A tryptophan, the only one in its chain, sits among the helices that form this binding site on FliS, a flagellar secretion chaperone from Xanthomonadaceae. The binder is a 74-residue miniprotein with four helices. The structures and binding outcomes here are all predictions, with no affinity measurements behind them.

Target sequence: MPMSPRSHAAEYRQNHLEGKVMDADPHKLVSLLLAGACDRIRLAEACLEQGDQARKGKAIGEACAIVGHLDGSLDHEAGGEVAGNLSALYDYVVRRLTAANLHNDGQGLRESLSLLAEVDAAWNAIPAQQRQLQPNGGAA

Starting binder, which is the first lead: RRRRLLARRLRGESSDEDDRELAEFAASEFLEEVREYDSDDGDEAAREFVRSFIRAQLGQSREELLRIYRRDVA

Structure prediction before any mutation:
């Protein structure tokens, strides 16, 4: 192959993404995880429509893993009832995605995406000044 | 009603419909409360909600979040 404009562009995009992740504060990392889960659900919808069962299952599995980690990272003591509500949402999304994968249920994928997208939108709407808050691990 | 649904889930007594309702309610509330916080007329309840939202999801260290991102997203 004498040249590959796609390879050069792909390398540029990869380097740009790595730079953003390495410098990201914790709020941005959560935003990237939410977006990543949503992207996987969108991919799964497309794969379901194309009949690509292997890629659909892979995308759903990755989305479930991301959401499961978001759920597992919750601080229920510091977040109180809000953490409980987030956990309920994440848990439902994982269960809905799993059922959608088993039954090829496009509606379940759309519902899961809608729920996560609202959390993602809310998370990104938090004003920048508040995004600088640090978890205080029990110190006053 | 939301608190009763959450309590039922924590006790393992929730139905699939209870779980759906709780998820839908939570999703609609998060964005609504953040928008209320950002307004000039935001009240203390919205401010407390936003603080709790941040504290809830930022419980993991940056290194753990990065590990998850590299494994499952990148």

For the R9L, D16A, A27V candidate, predicted affinity declines sharply. In the starting binder, Arg9 and Asp16 form salt bridges with target Asp91 and Arg95, and Ala27 rests against target Glu118. The mutations remove both charges and add a branched side chain at 27. No reliable pose emerges, so the blame can't be divided.

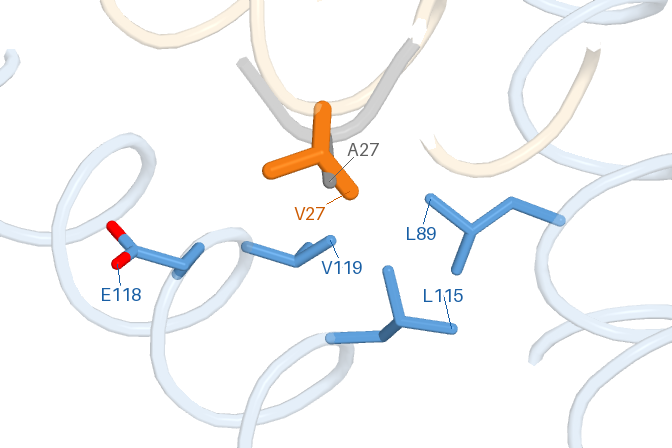
A27V near target Leu89, Leu115, Glu118 and Val119, with the old side chain gray, the new one orange and the target's residues blue. In every panel, a dashed line is a polar contact in that particular model; the discussion ignores those that don't recur across predictions.

In the modelled complex, the R3K, F53Q candidate binds far less favorably than the current lead. Binder Arg3 pairs with target Glu81, while Phe53 nestles among target Val82, Leu86, Ala122, Trp123 and Ile126. A polar amide in that greasy pocket is the likelier culprit, though the mutations come together and leave no dependable pose.

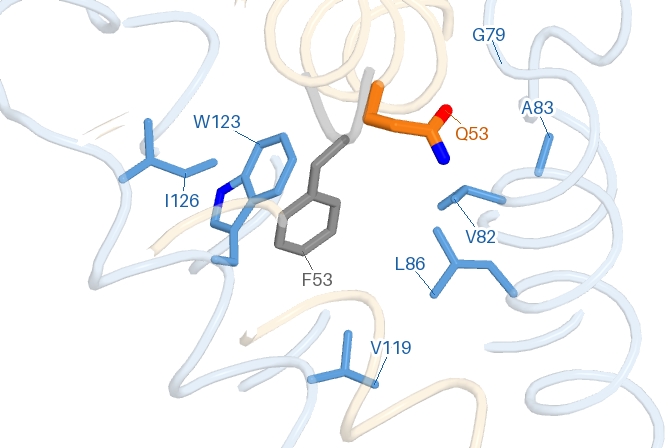
F53Q among target Val82, Leu86, Trp123 and Ile126.

Following R9Q and A27G, predicted binding is reduced. Binder Gln9 gives up the arginine's contacts with target Ala88 and Asp91 and only brushes Arg95. Binder Gly27 just grazes target Leu89 and Glu118, and glycine may also loosen helix 2.

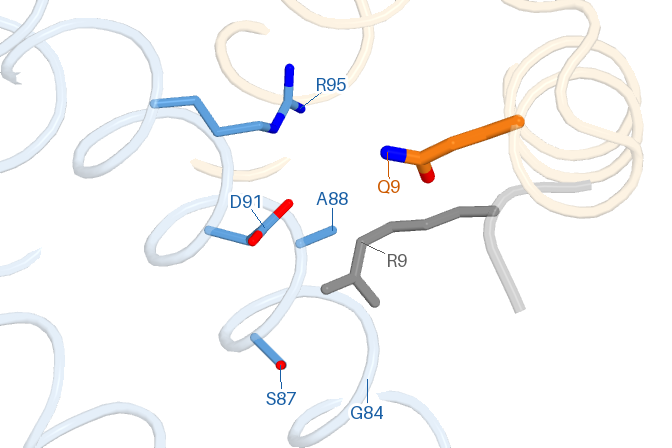
R9Q near target Ala88, Asp91 and Arg95.

With R2K and L65Q, computed affinity holds roughly steady, and the lead stays. Binder Lys2 gains a salt bridge to target Glu81, while Gln65 loses the leucine's packing on target Pro26, Leu29 and Val30. Binder Asp72 also drops its backbone hydrogen bond to target Arg40. Gain and losses may cancel.

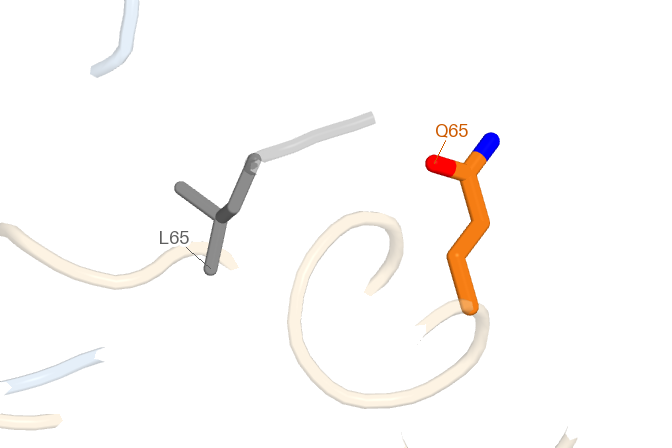
L65Q, with the old binder laid onto the new pose and no target residue close enough to draw.

The A23R, I54V, D72Y candidate is modelled to bind more favorably and becomes the current lead. Binder Arg23 reaches target Asp91, which Arg9 releases, but also sits near the like-charged Arg95. The smaller Val54 keeps target Ile126 while losing Gln130 and Leu133. Binder Tyr72 retains the backbone bond to target Arg40 and packs against Ala65 as well as Ile66. That added nonpolar surface may help, but no mutation is isolated.

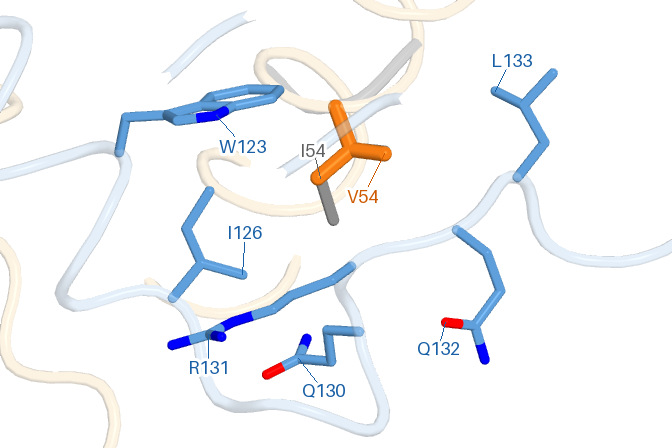
I54V beside target Trp123, Ile126, Gln130 and Leu133.

After F30M and Y69H, predicted binding is greatly reduced. Binder Phe30 spans target Val82, Asn85, Leu86 and Leu89, whereas methionine keeps only Leu86. The smaller, more polar His69 trades target Leu33 for Leu29 while staying on Leu32. Poorer coverage of these leucines is a plausible cause.

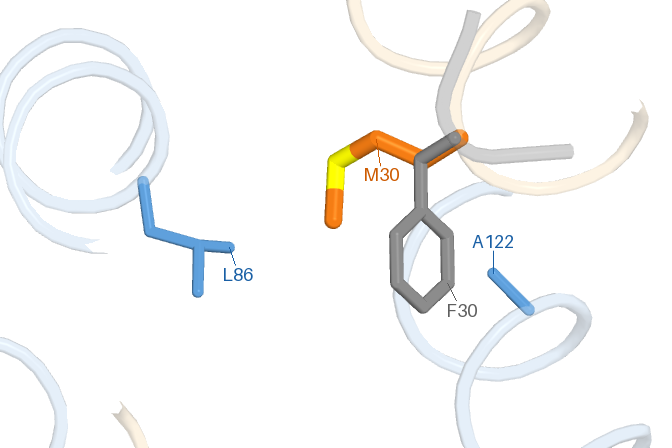
F30M near target Leu86 and Ala122, with the old binder laid onto the new pose.

For A27E alone, predicted affinity declines. Binder Ala27 packs against target Leu89, but the glutamate finds no lasting partner, and a new salt bridge from binder Arg23 to target Glu111 doesn't compensate. A long, charged side chain seems ill suited to this leucine-lined spot.

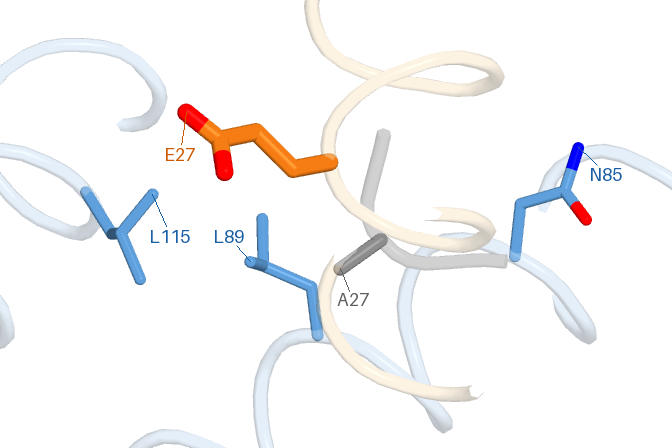
A27E near target Asn85, Leu89 and Leu115.

In the model, the S28R, Y37V candidate binds more favorably and takes over as lead. Neither serine nor arginine at binder position 28 holds a steady contact here. Binder Tyr37 only skims target Ala125, Ile126 and Pro127, while valine settles on Ala122. The compact side chain may fit better, though these contacts explain little.

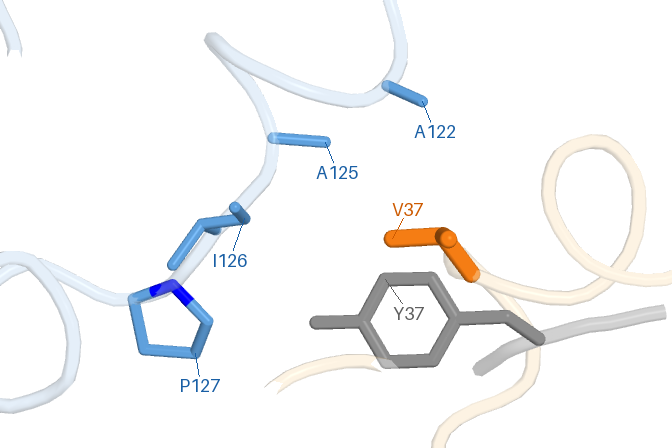
Y37V beside target Ala122, Ala125, Ile126 and Pro127.

Following D38W and L66W, computed binding falls steeply. Binder Asp38 hardly reaches target Ala125, whereas tryptophan covers Ala122, Ala125, Ile126 and Pro127. Binder Trp66 stays on target Met22 but swaps Leu29 for Val21, and Val37 loses target Ala122. The big rings may disturb neighboring packing, so more contact needn't mean a better fit.

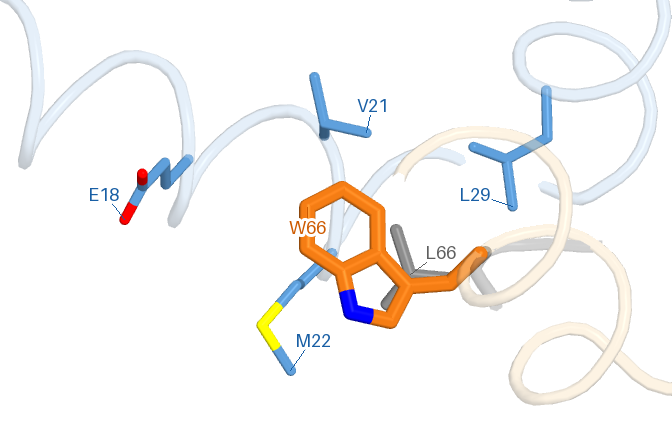
L66W near target Val21, Met22 and Leu29.

For R23A with F30P, predicted affinity improves, making this the current lead. Restoring binder Ala23 gives up the bridge to target Asp91, but removes the charge beside Arg95 and packs on Leu89 and Tyr92. Binder Pro30 loses the phenylalanine's broad contacts and scarcely reaches target Ala122. Meanwhile, binder Arg3, Leu6 and Arg9 engage target Glu81, Gly84 and Ala88, respectively. Proline usually disrupts helices, so the benefit may come from a rearrangement that seats helix 1 better.

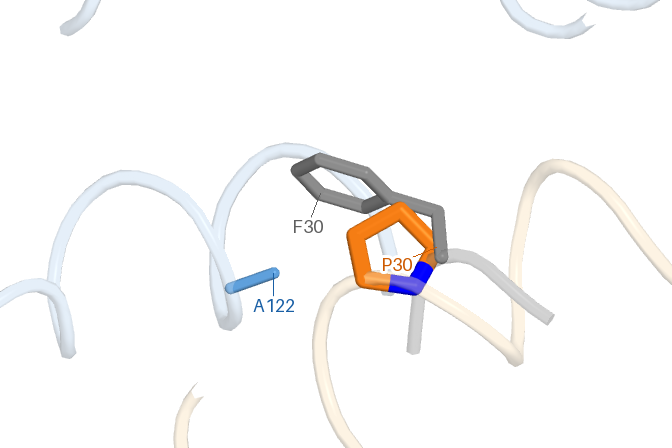
F30P near target Ala122, with the old binder laid onto the new pose.

The R9W candidate binds more favorably in the model and is carried forward. Binder Arg9 touches target Ala88 and pairs with Asp91, while tryptophan lies across Ser87, Ala88 and Asp91. This single mutation suggests that a broad ring on that helix face is worth more than the salt bridge. The earlier leucine and glutamine, both tried alongside other mutations, offer no such ring.

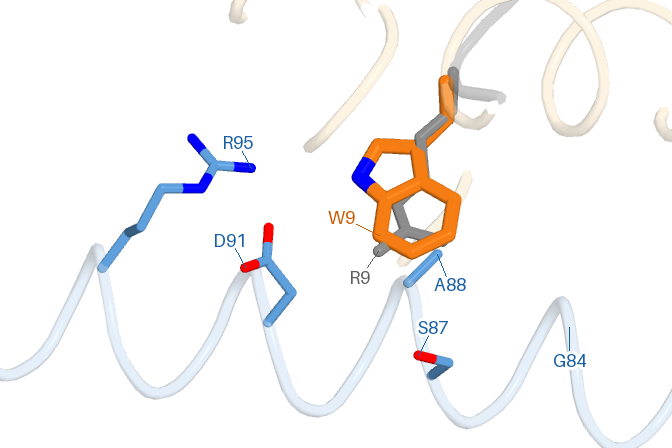
R9W against target Ser87, Ala88 and Asp91.

After Q57P and L58Y, predicted binding is drastically reduced. Binder Gln57 hydrogen-bonds to target Ser73, Tyr90 and the Leu70 backbone, and packs on Val30 and Trp123. Its neighbor Leu58 fits against target Pro26, His27, Trp123 and Leu133. Proline can't supply those side-chain bonds and tyrosine may crowd the pocket, but there is no trustworthy pose to check.

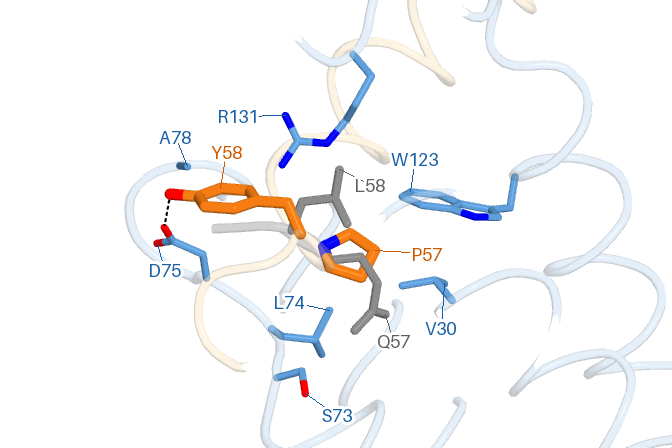
Q57P and L58Y near target Val30, Ser73 and Trp123.

With A26M, P30N and R70P, computed affinity declines sharply. Binder Ala26 sits against target Asn85 and Leu89, while Pro30 and Arg70 make only glancing contact. The candidate has no convincing pose. Methionine may be too large, proline may distort helix 4, or asparagine may undo the arrangement of helix 2.

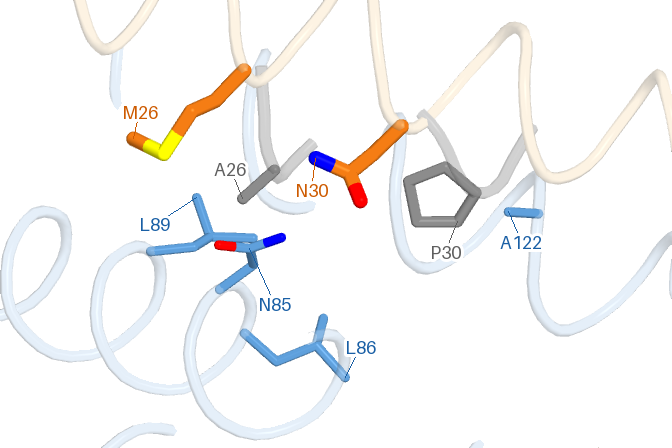
A26M and P30N near target Asn85, Leu86, Leu89 and Ala122, with the candidate laid onto the earlier design's pose.

In the modelled complex, the S52A candidate binds about as favorably as the current lead, which stays. Either side chain packs on target Val82, so the serine hydroxyl appears dispensable.

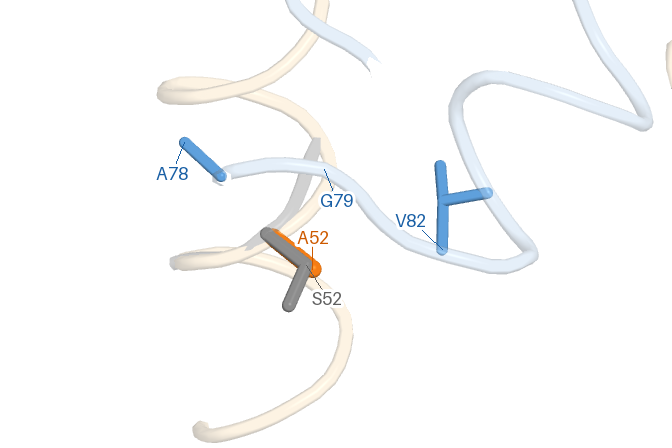
S52A beside target Ala78, Gly79 and Val82.

Following A23R, A27P and E29W, predicted binding is much reduced. Binder Arg23 now finds no steady partner where alanine touches target Tyr92, and Pro27 weakens the packing on target Leu115 and Glu118. Binder Trp29 turns a faint contact with target Asn85 into packing on Asn85, Leu86 and Leu89, but Leu6 and Trp9 lose target Gly84, Ser87 and Ala88. Helix 1 appears to be displaced.

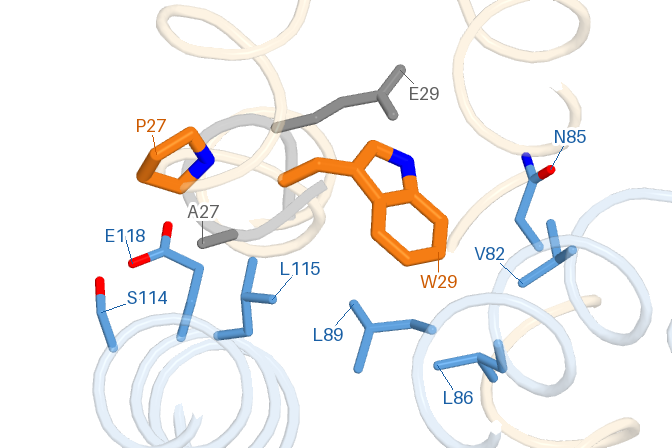
A27P and E29W near target Asn85, Leu89, Leu115 and Glu118, with the old binder laid onto the new pose.

For the R3K, L22Q, V34A candidate, predicted affinity declines. Binder Lys3 fails to keep the arginine's salt bridge to target Glu81, and polar Gln22 loosens the leucine's packing on target Ala88. Binder Ala34 still touches target Ala125 and Ile126, as valine does, so the first two losses look more suspect.

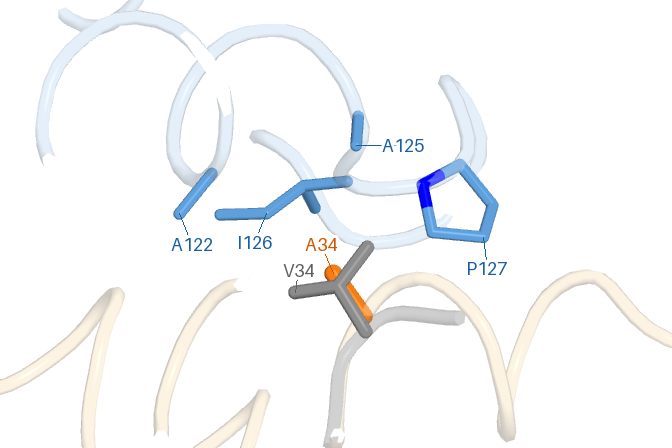
V34A beside target Ala122, Ala125 and Ile126.

The D38R, S52A, Q60L candidate is computed to bind more favorably and becomes the lead. Binder Asp38 only grazes target Pro127, whereas arginine packs on it and hydrogen-bonds to the Ala125 backbone. Binder Ala52 stays on target Val82. Like the glutamine it replaces, Leu60 rests on target Ser73, and binder Gly59 gains a backbone hydrogen bond to that serine. Since S52A alone changes little, the other mutations probably supply the gain.

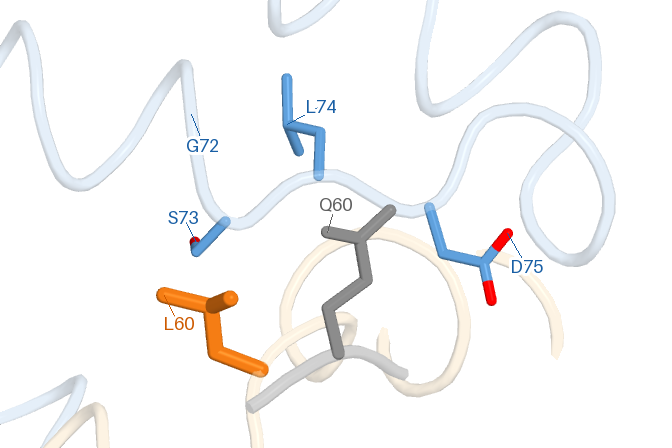
Q60L beside target Gly72, Ser73, Leu74 and Asp75.

After F49Y and I68T, predicted binding is severely reduced. Binder Phe49 packs on target Val82, and Ile68 on target Leu33 and His69. Each mutation brings a hydroxyl to a nonpolar contact, which may be costly to bury, but without a credible pose this remains a guess.

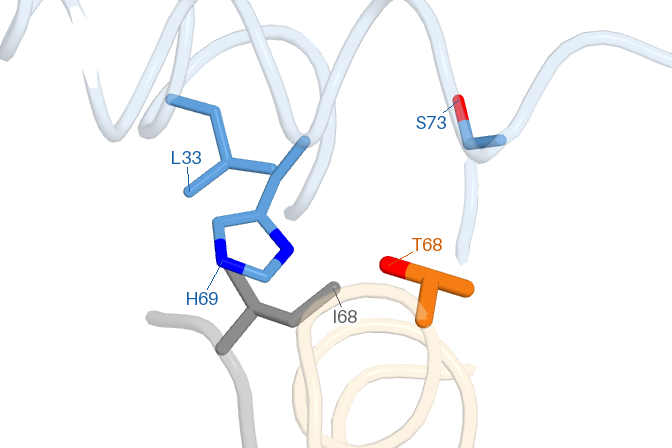
I68T near target Leu33, His69 and Ser73, with the candidate laid onto the earlier design's pose.

The best design overall is the D38R, S52A, Q60L candidate, which also inherits R9W, S28R, F30P, Y37V, I54V and D72Y. Its interface is modelled with confidence, and its predicted binding is far better than the starting binder's.

Final binder: RRRRLLARWLRGESSDEDDRELAEFAAREPLEEVREVRSDDGDEAAREFVRAFVRAQLGLSREELLRIYRRYVA

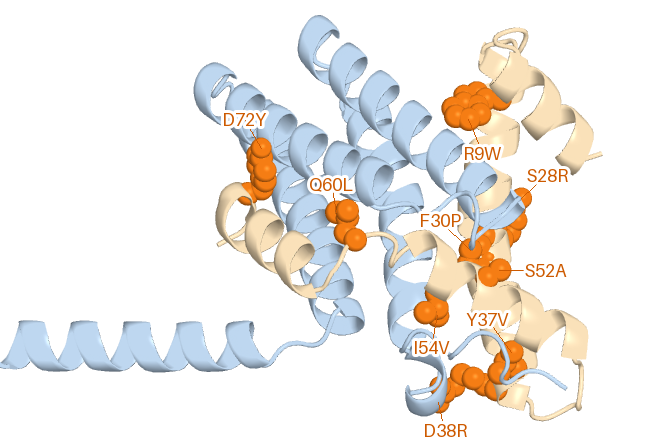
The whole final complex, with the target pale blue, the binder pale orange and side chains that differ from the start as orange spheres.

The predictions favor a binder that fills the pocket around target Trp123 with an aromatic Phe53 and an aliphatic Leu58, while Gln57 supplies hydrogen bonds to target Ser73 and Tyr90. Nonpolar binder Phe49 covers target Val82, and Ile68 and Tyr69 cover the patch around target Leu33. Most of this support comes from grouped mutations, so individual contributions are uncertain.

The clearest single preferences are a broad ring at binder position 9, over target Ser87 to Asp91, and alanine over glutamate at 27. Small side chains also seem to suit binder positions 26 and 52, and long arginines at 3 and 38 reach target Glu81 and the Ala125 backbone. The models generally disfavor polar replacements in the greasy contacts, extra bulk that displaces neighbors, and proline at 27, 57 or 70, with the caveat that proline at 30 belongs to the best design.